# Shaping a nanobody against an Mrr-like N-terminal domain protein

The target is a bacterial restriction system protein containing an Mrr-like N-terminal domain.

Target sequence: MVTRESMKLWIIACLQQRGGSGWPREVSKYVWDNHEAELKASGDLLYTWQYDIRWAAQQLRNDGVLKPVNGRRDLPWELM

Starting nanobody, numbered sequentially along the chain: EVQLVESGGGLVQPGGSLRLSCAASGFTFSKKYMSWVRQAPGKGLEWVATISPSGSASDYVDSVKGRFTISRDNAKKSLYLQMNSLRAEDTAVYYCAKGYGKLVTDDSRGQGTLVTVSS

Computed backbone of the complex, before any changes:
Amino acid sequence: MVTRESMKLWIIACLQQRGGSGWPREVSKYVWDNHEAELKASGDLLYTWQYDIRWAAQQLRNDGVLKPVNGRRDLPWELM
Amino acid sequence: EVQLVESGGGLVQPGGSLRLSCAASGFTFSKKYMSWVRQAPGKGLEWVATISPSGSASDYVDSVKGRFTISRDNAKKSLYLQMNSLRAEDTAVYYCAKGYGKLVTDDSRGQGTLVTVSS
């Protein structure tokens, strides 16, 4: 079942495919292009997934998986 | 020291099933993303699947979706890969790996277990 935790894996997969970094809009495009059917089948995530992606990125930063951005919105998302 | 020991490989007919296991030690298993990667004869490493630390989320390469299931047992520090509907192209050495995705190093994977799918 697809959940908010699935978003973490999708961010990681996207960034790895891009050589370790990527912009939020590139991650959003990746998620839709590769997981649209899963989102459509998920119920509530279909309507919230763009917010949930940002939540997941912050959890990954807290866990040391992504580099911190220290509140900056002009930085790409990067794998540590 | 990190140790990952794969087992469960073997020779199987197309359409058959195998269950791979990986015993982990030397790190806090329950806090790490874990992956399976594979290497077909003469090819580079291919990422197969990743599972989150709690086991609540998993992701797969498209060619195995619907056929393979990654799972873990944090109490036993074990990672599993259930492989169903096996095809000849699944023939490879399968490695258990600490971490996520395709950037697996020798320090972060086991010795591998061979899966041969042949009629």
């Amino acid at each position: 079942m697809v959940t908010r935790e699935s978003m973490k894996l999708w961010i990681i997969a996207c960034l790895q495919q891009r050589g370790g970094s990527g912009w939020p809009r590139e991650v959003s495009k990746y998620v839709w292009d590769n997981h649209e059917a899963e989102l459509k089948a998920s119920g509530d995530l279909l309507y919230t997934w763009q917010y949930d992606i940002r939540w997941a990125a912050q959890q990954l930063r807290n866990d040391g998986v992504l580099k911190p951005v220290n509140g900056r919105r002009d930085l790409p998302w990067e794998l540590m | 020291e990190v140790q990952l020991v794969e087992s469960g490989g073997g020779l199987v007919q197309p359409g058959g099933s195998l269950r791979l296991s990986c015993a982990a030690s030397g790190f806090t298993f329950s806090k790490k993303y874990m992956s399976w990667v594979r290497q077909a004869p003469g090819k580079g490493l291919e990422w197969v699947a990743t599972i989150s630390p709690s086991g609540s989320a998993s992701d797969y390469v498209d060619s195995v979706k619907g056929r393979f299931t990654i799972s873990r047992d944090n109490a036993k520090k074990s990672l599993y890969l259930q492989m169903n509907s096996l095809r000849a192209e699944d023939t490879a050495v399968y490695y258990c790996a600490k971490g996520y995705g395709k950037l697996v190093t020798d320090d972060s994977r086991g010795q591998g277990t061979l899966v041969t799918v042949s009629s």

All structures and binding effects here are model predictions, so experiments might show something different.

## The binder's three loops

Does Asp59Ser + Tyr100Phe make the nanobody bind better?

Result: No, predicted binding stays about the same. CDR2 loses a charge and CDR3 a hydroxyl, but neither version can be placed reliably on the target. The starting sequence remains the working design.

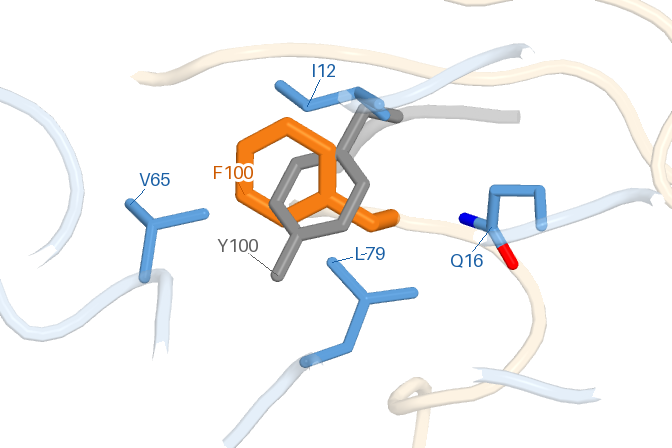
Tyr100Phe with target Ile12, Gln16, Val65 and Leu79, showing the old side chain in gray, the new in orange and target residues in blue. In every panel, a dashed line is a polar contact in that particular model; some don't hold up in repeat predictions, and the text doesn't count them.

Is the Ala57Tyr + Tyr100Ser variant a better binder than the working design?

Result: No, it is predicted to be poorer. CDR2 gains an aromatic ring and CDR3 loses one, with no dependable contacts to explain the decline.

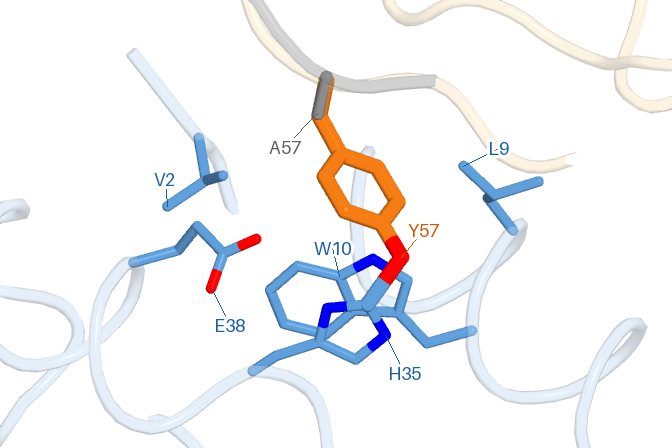
Ala57Tyr with target Leu9, Trp10 and His35.

With Tyr33Phe + Gly101Lys, does the binder become less sticky toward the target?

Result: Yes, it is modelled as less sticky. CDR1 loses a hydroxyl, and a flexible CDR3 glycine becomes long and charged. Placement remains uncertain, leaving the cause open.

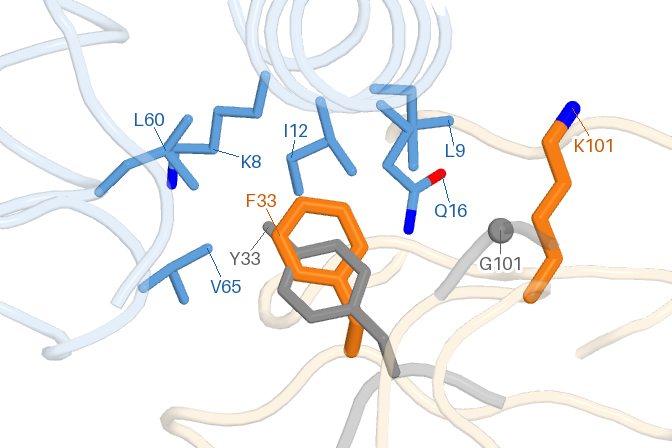
Tyr33Phe + Gly101Lys with target Leu9, Ile12, Gln16 and Val65.

In which direction does Tyr33Asp + Asp59Tyr push binding?

Result: Downward, in the prediction. A ring and an acid trade places between CDR1 and CDR2, again without a trustworthy interface to interpret.

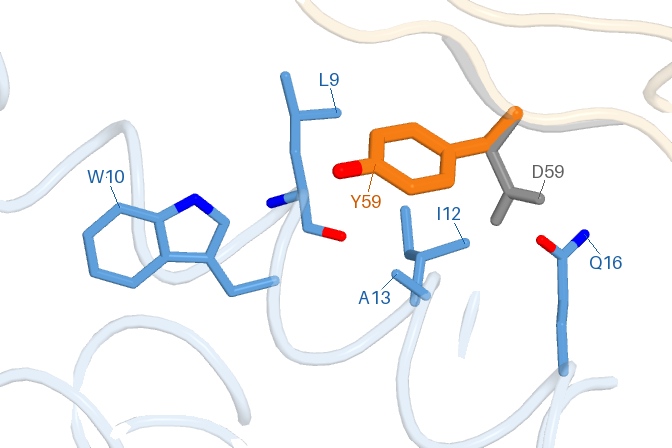
Asp59Tyr with target Leu9, Trp10 and Ala13.

Is Tyr100Trp + Asp107Lys likely to harm binding?

Result: Yes, harm is predicted. CDR3 receives a larger ring and a charge reversal, but no settled structure shows which matters.

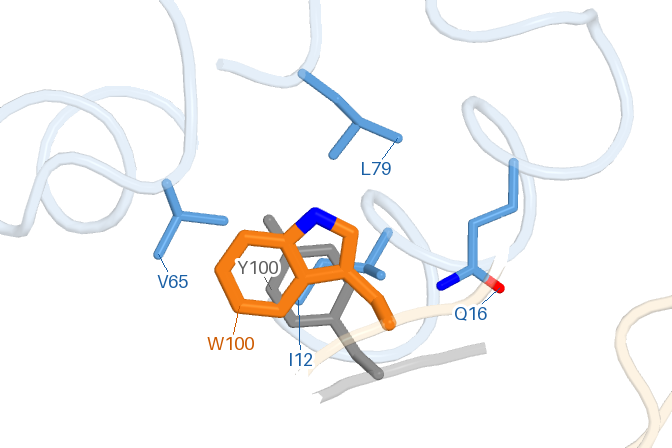
Tyr100Trp with target Ile12, Gln16, Val65 and Leu79.

Does Ala57Met + Ser58Leu improve binding?

Result: No, computed binding is worse. These greasier CDR2 side chains still leave the binder without a well-defined place on the target.

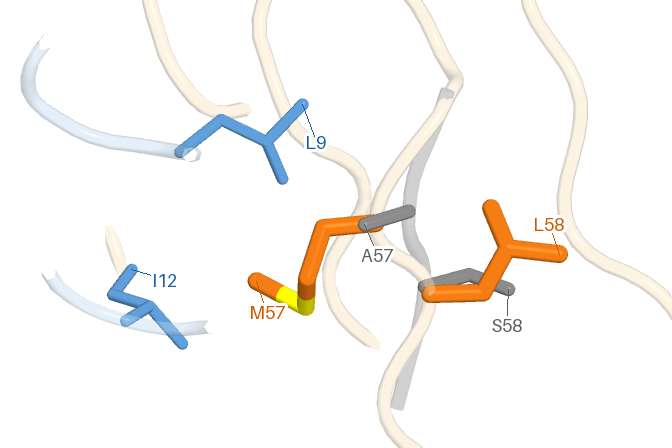
Ala57Met + Ser58Leu with target Leu9 and Ile12.

## Binder positions 35, 101 and 57 to 59

Is the Ser35Thr + Gly101Ile variant a better binder than the working design?

Result: Yes, it is predicted to be better, and it becomes the working design. A defined interface now appears. Binder Ile101 rests against target Gln16 and hydrogen-bonds to it through its backbone, while binder Thr35 makes no consistent contact. Replacing glycine with a branched residue may steady CDR3, though either swap could contribute.

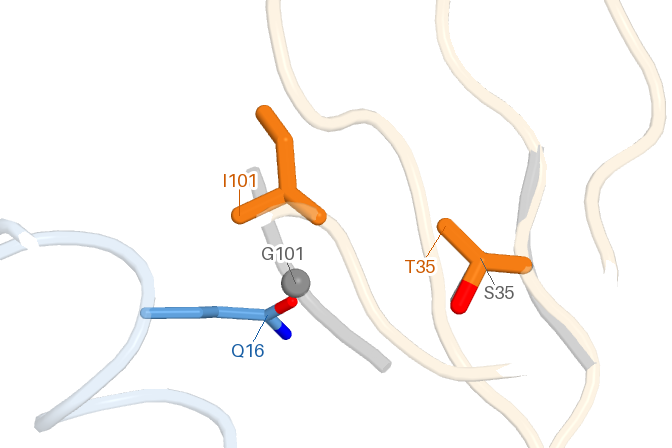
Ser35Thr + Gly101Ile with target Gln16.

Does Ala57Lys + Ile101Val make the binder less sticky?

Result: Yes, far less sticky in the model. The defined interface is lost. Binder Ala57 sits against target Glu5 and Leu9, where lysine may be too long despite its complementary charge. Valine also shortens the side chain that meets target Gln16.

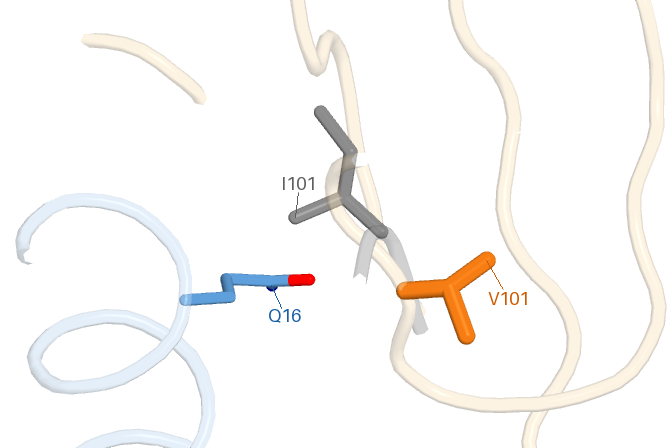
Ile101Val with target Gln16.

Which way does Ser58Asp + Asp59Tyr move binding?

Result: Sharply downward, by prediction, and placement becomes unreliable. In the working design, Ser58 grazes target Leu9, while Asp59 contacts target Ala13 and hydrogen-bonds to target Tyr30 and His35. A charge beside leucine or a bulky ring at 59 could disrupt that fit.

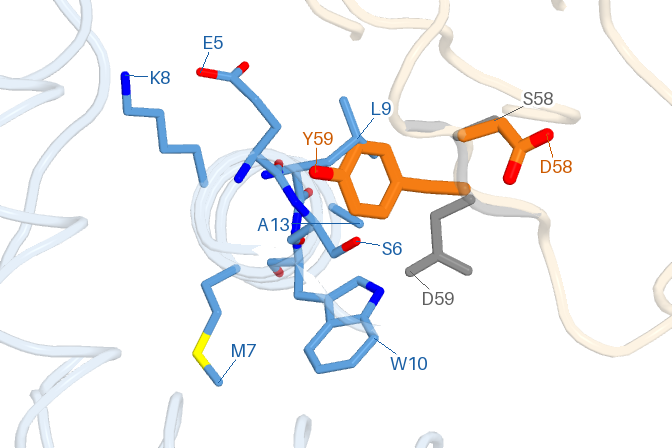
Ser58Asp + Asp59Tyr with target Leu9, Trp10 and Ala13.

## CDR2 and the neighbouring loops

Is Ser52Asn + Val104Tyr likely to hurt binding?

Result: No, it is predicted to help, and both swaps join the working design. Binder Ser52 only skims target Glu5 and Leu9, whereas the longer Asn52, whose amide can donate to an acid, hydrogen-bonds to that glutamate. Binder Tyr104 just reaches target Gly19, where valine has no lasting contact. Elsewhere, binder Tyr33 gains target Val65, while binder Trp47, Ala57 and Asp59 lose some packing.

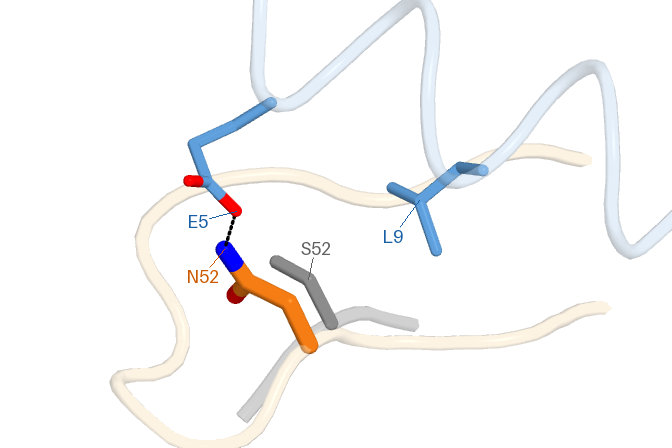
Ser52Asn with target Glu5 and Leu9.

Does Thr35Tyr + Thr50Asn strengthen binding?

Result: No, predicted binding is far worse, with no reliable placement. Binder Thr50 suits a mixed surface, lying against target Leu9 while hydrogen-bonding to target Gln16. Asparagine lacks its methyl group, and tyrosine may crowd the spot where binder Thr35 brushes the same glutamine.

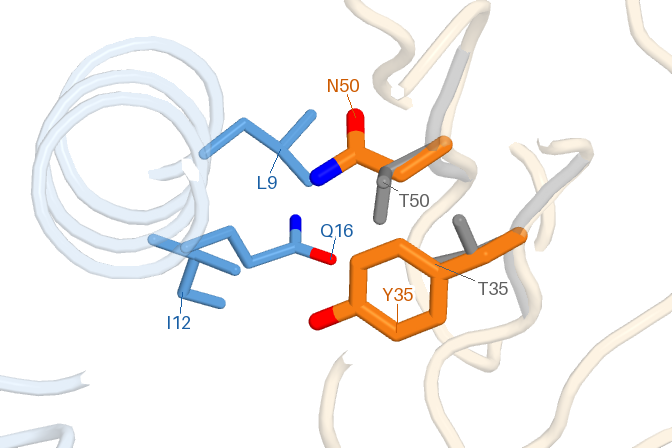
Thr35Tyr + Thr50Asn with target Leu9, Ile12 and Gln16.

Does the Tyr33Arg + Tyr104Glu variant outperform the working design?

Result: No, it is modelled as a much poorer binder, and its position becomes uncertain. Binder Tyr33 covers target Leu9, Ile12 and Val65, a hydrophobic patch that probably suits a ring better than a charge. The acid at 104, replacing a light touch on target Gly19, may add to the cost.

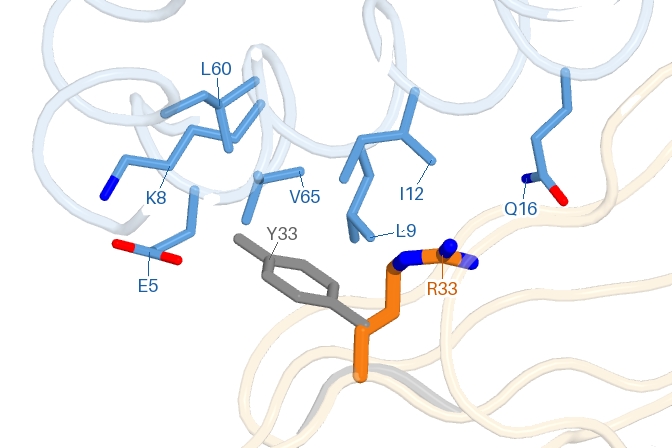
Tyr33Arg with target Leu9, Ile12, Leu60 and Val65.

## CDR3 positions 100 to 102

With Asn52Asp + Tyr100Phe, does the binder lose stickiness?

Result: No, it is predicted to be about equally sticky, and the working design stands. Binder Asp52 faces target Glu5 with a like charge in place of a hydrogen bond. Binder Phe100 keeps the ring's contacts with target Ile12, Gln16, Val65 and Leu79 but loses hydrogen bonds to the target backbone at Val65 and Met80. Renewed packing by binder Trp47, Ala57 and Asp59 may compensate.

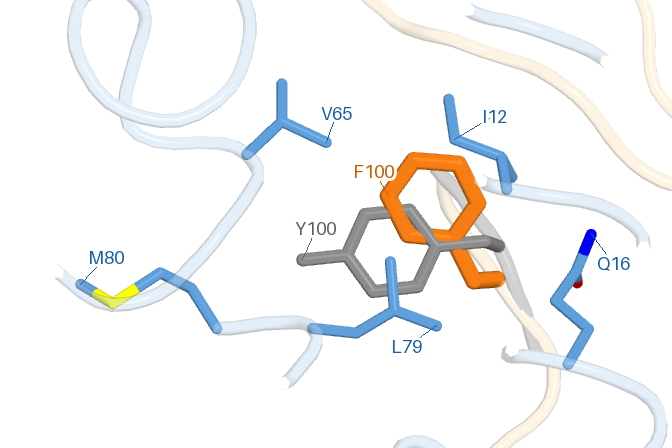
Tyr100Phe with target Ile12, Val65, Leu79 and Met80.

In which direction does Thr35Ser + Ile101Gly push binding?

Result: Steeply downward, in the model. Binder Gly101 only grazes target Gln16, losing the backbone hydrogen bond, and Ser35 gives up threonine's faint contact. Binder Thr50 also loses its bond to that glutamine, and binder Trp47 slips off target Ala13 and Gln17. The Thr35 and Ile101 pair thus seems to support contacts beyond its own.

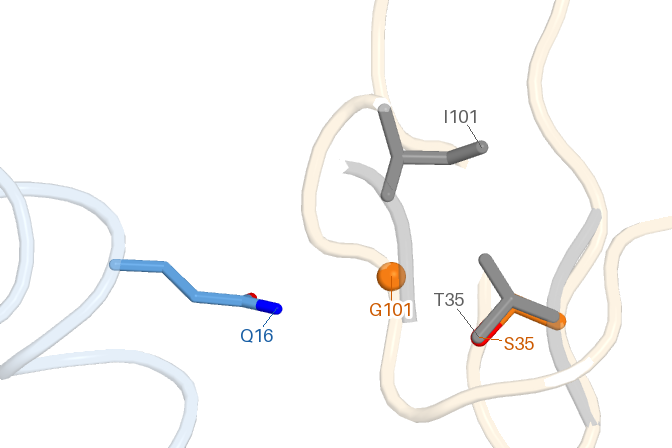
Thr35Ser + Ile101Gly with target Gln16.

Is Asp59Thr + Tyr100Ser likely to harm binding?

Result: No, a large benefit is predicted, and this becomes the working design. Binder Asp59 by now only skims the target, whereas Thr59 nestles against target Leu9 and Ala13, plausibly better partners for a methyl group than for an acid. Binder Ser100 gives up tyrosine's wider contacts but still touches target Ile12 and hydrogen-bonds to target Gln16.

Binder Thr50 trades its bond to that glutamine for contact with target Ile12, while binder Trp47 and Ala57 regain target Gln16 and Leu9, respectively. Together, the swaps may let the target helix seat more closely.

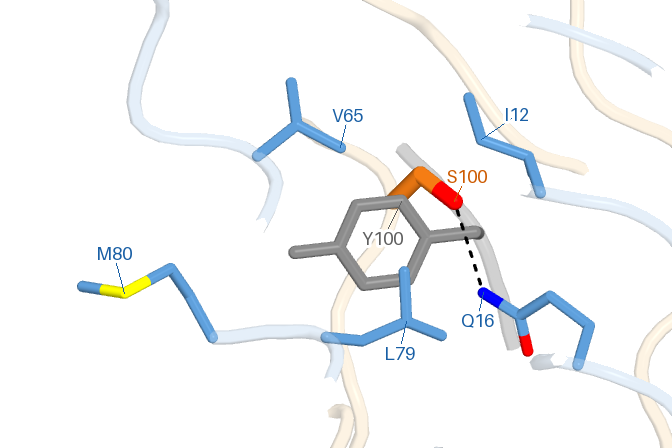
Tyr100Ser with target Ile12, Gln16, Val65 and Leu79.

Does Ala57Lys + Lys102Glu make the nanobody bind better?

Result: No, computed binding is far worse, and no dependable interface remains. Lysine again replaces the compact alanine beside target Glu5 and Leu9. Binder Lys102 lies along target Gly20 and Leu79 and pairs backbones with target Met80. Glutamate might be expected to ease repulsion from nearby target Lys67, but its own effect cannot be separated from the swap at 57.

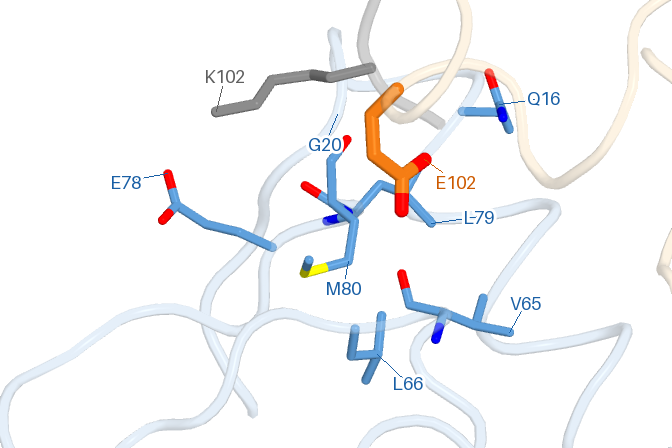
Lys102Glu with target Gly20, Glu78, Leu79 and Met80.

## CDR2 opposite target Glu5 and Leu9

Is the Thr50Asn + Tyr104Glu variant a better binder than the working design?

Result: No, it is predicted to be far poorer and cannot be placed with confidence. The working design's Thr50 meets target Leu9 and Ile12, and its Tyr104 now hydrogen-bonds to target Gln16. Asparagine may be too polar for the first role, and glutamate too short for the second.

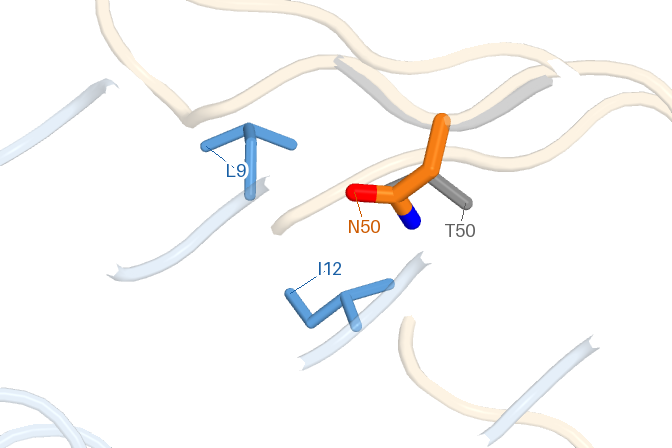
Thr50Asn with target Leu9 and Ile12.

Does Asn52Ser + Ser100Tyr leave the binder less sticky?

Result: Yes, much less sticky, by prediction. Binder Ser52 loses the hydrogen bond to target Glu5. Tyrosine recovers its broad contacts and hydrogen bonds to target Gln16 form elsewhere, yet binder Trp47, Thr50 and Thr59 each lose some packing against the helix. Extra contacts around CDR3 apparently do not repay those losses.

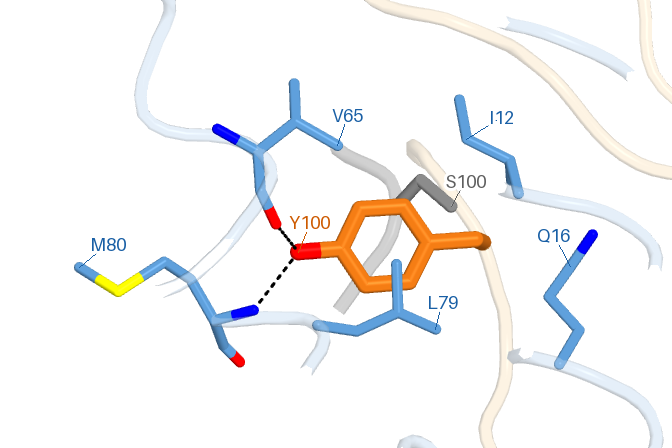
Ser100Tyr with target Ile12, Gln16, Val65 and Leu79.

Which way does Ser58Thr + Thr59Asp move binding?

Result: Far downward, in the prediction. Binder position 58 brushes target Leu9 either way, but Asp59 loses threonine's contact with target Ala13. Binder Trp47 and Thr50 also shed packing, although Ser100 gains target Leu79. The charge at 59 is the likelier cause, though it is not tested alone.

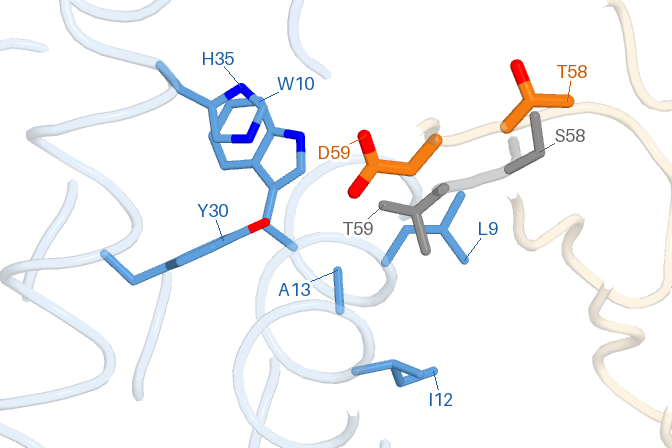
Ser58Thr + Thr59Asp with target Leu9, Ala13, Tyr30 and His35.

## The whole interface

The best design carries Ser35Thr + Ser52Asn + Asp59Thr + Tyr100Ser + Gly101Ile + Val104Tyr. It is predicted to bind far better than the start, with a confidently modelled interface.

Final sequence: EVQLVESGGGLVQPGGSLRLSCAASGFTFSKKYMTWVRQAPGKGLEWVATINPSGSASTYVDSVKGRFTISRDNAKKSLYLQMNSLRAEDTAVYYCAKGSIKLYTDDSRGQGTLVTVSS

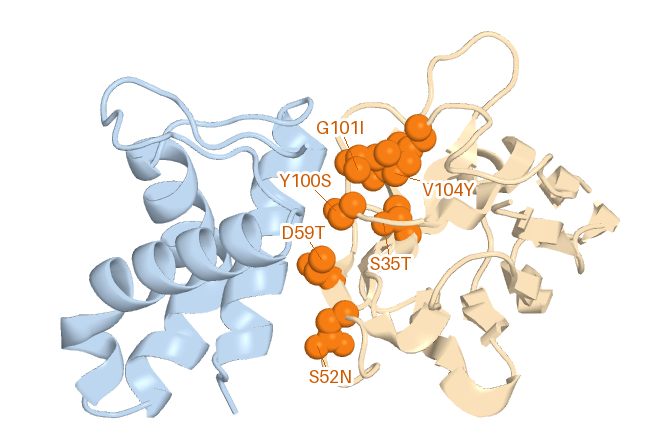
The final complex, with the target in pale blue, the binder in pale orange and side chains that differ from the start as orange spheres.

Because every variant pairs two swaps, preferences at single positions are inferences. The predictions favor covering the target's hydrophobic Leu9, Ile12 and Ala13 with two binder aromatics, Tyr33 and framework Trp47, and with compact, uncharged Thr50, Ala57 and Thr59. Beside this patch, they favor a hydrogen-bond donor such as binder Asn52 facing target Glu5, although aspartate is tolerated in one pairing.

In CDR3, the predictions favor small, polar Ser100 in company with Thr59, and branched Ile101 in company with Thr35. Binder Ser100, Tyr104 and the Ile101 backbone all hydrogen-bond to target Gln16, while binder Lys102 pairs backbones with target Met80.

In the pairings tried, the predictions argue against a charge at binder position 33, bulky residues at 35 or 57, asparagine at 50, tyrosine or a return to aspartate at 59, glycine at 101, and glutamate at 102 or 104. Overall, they favor a close fit along the target helix over the broad contacts of a large side chain at 100.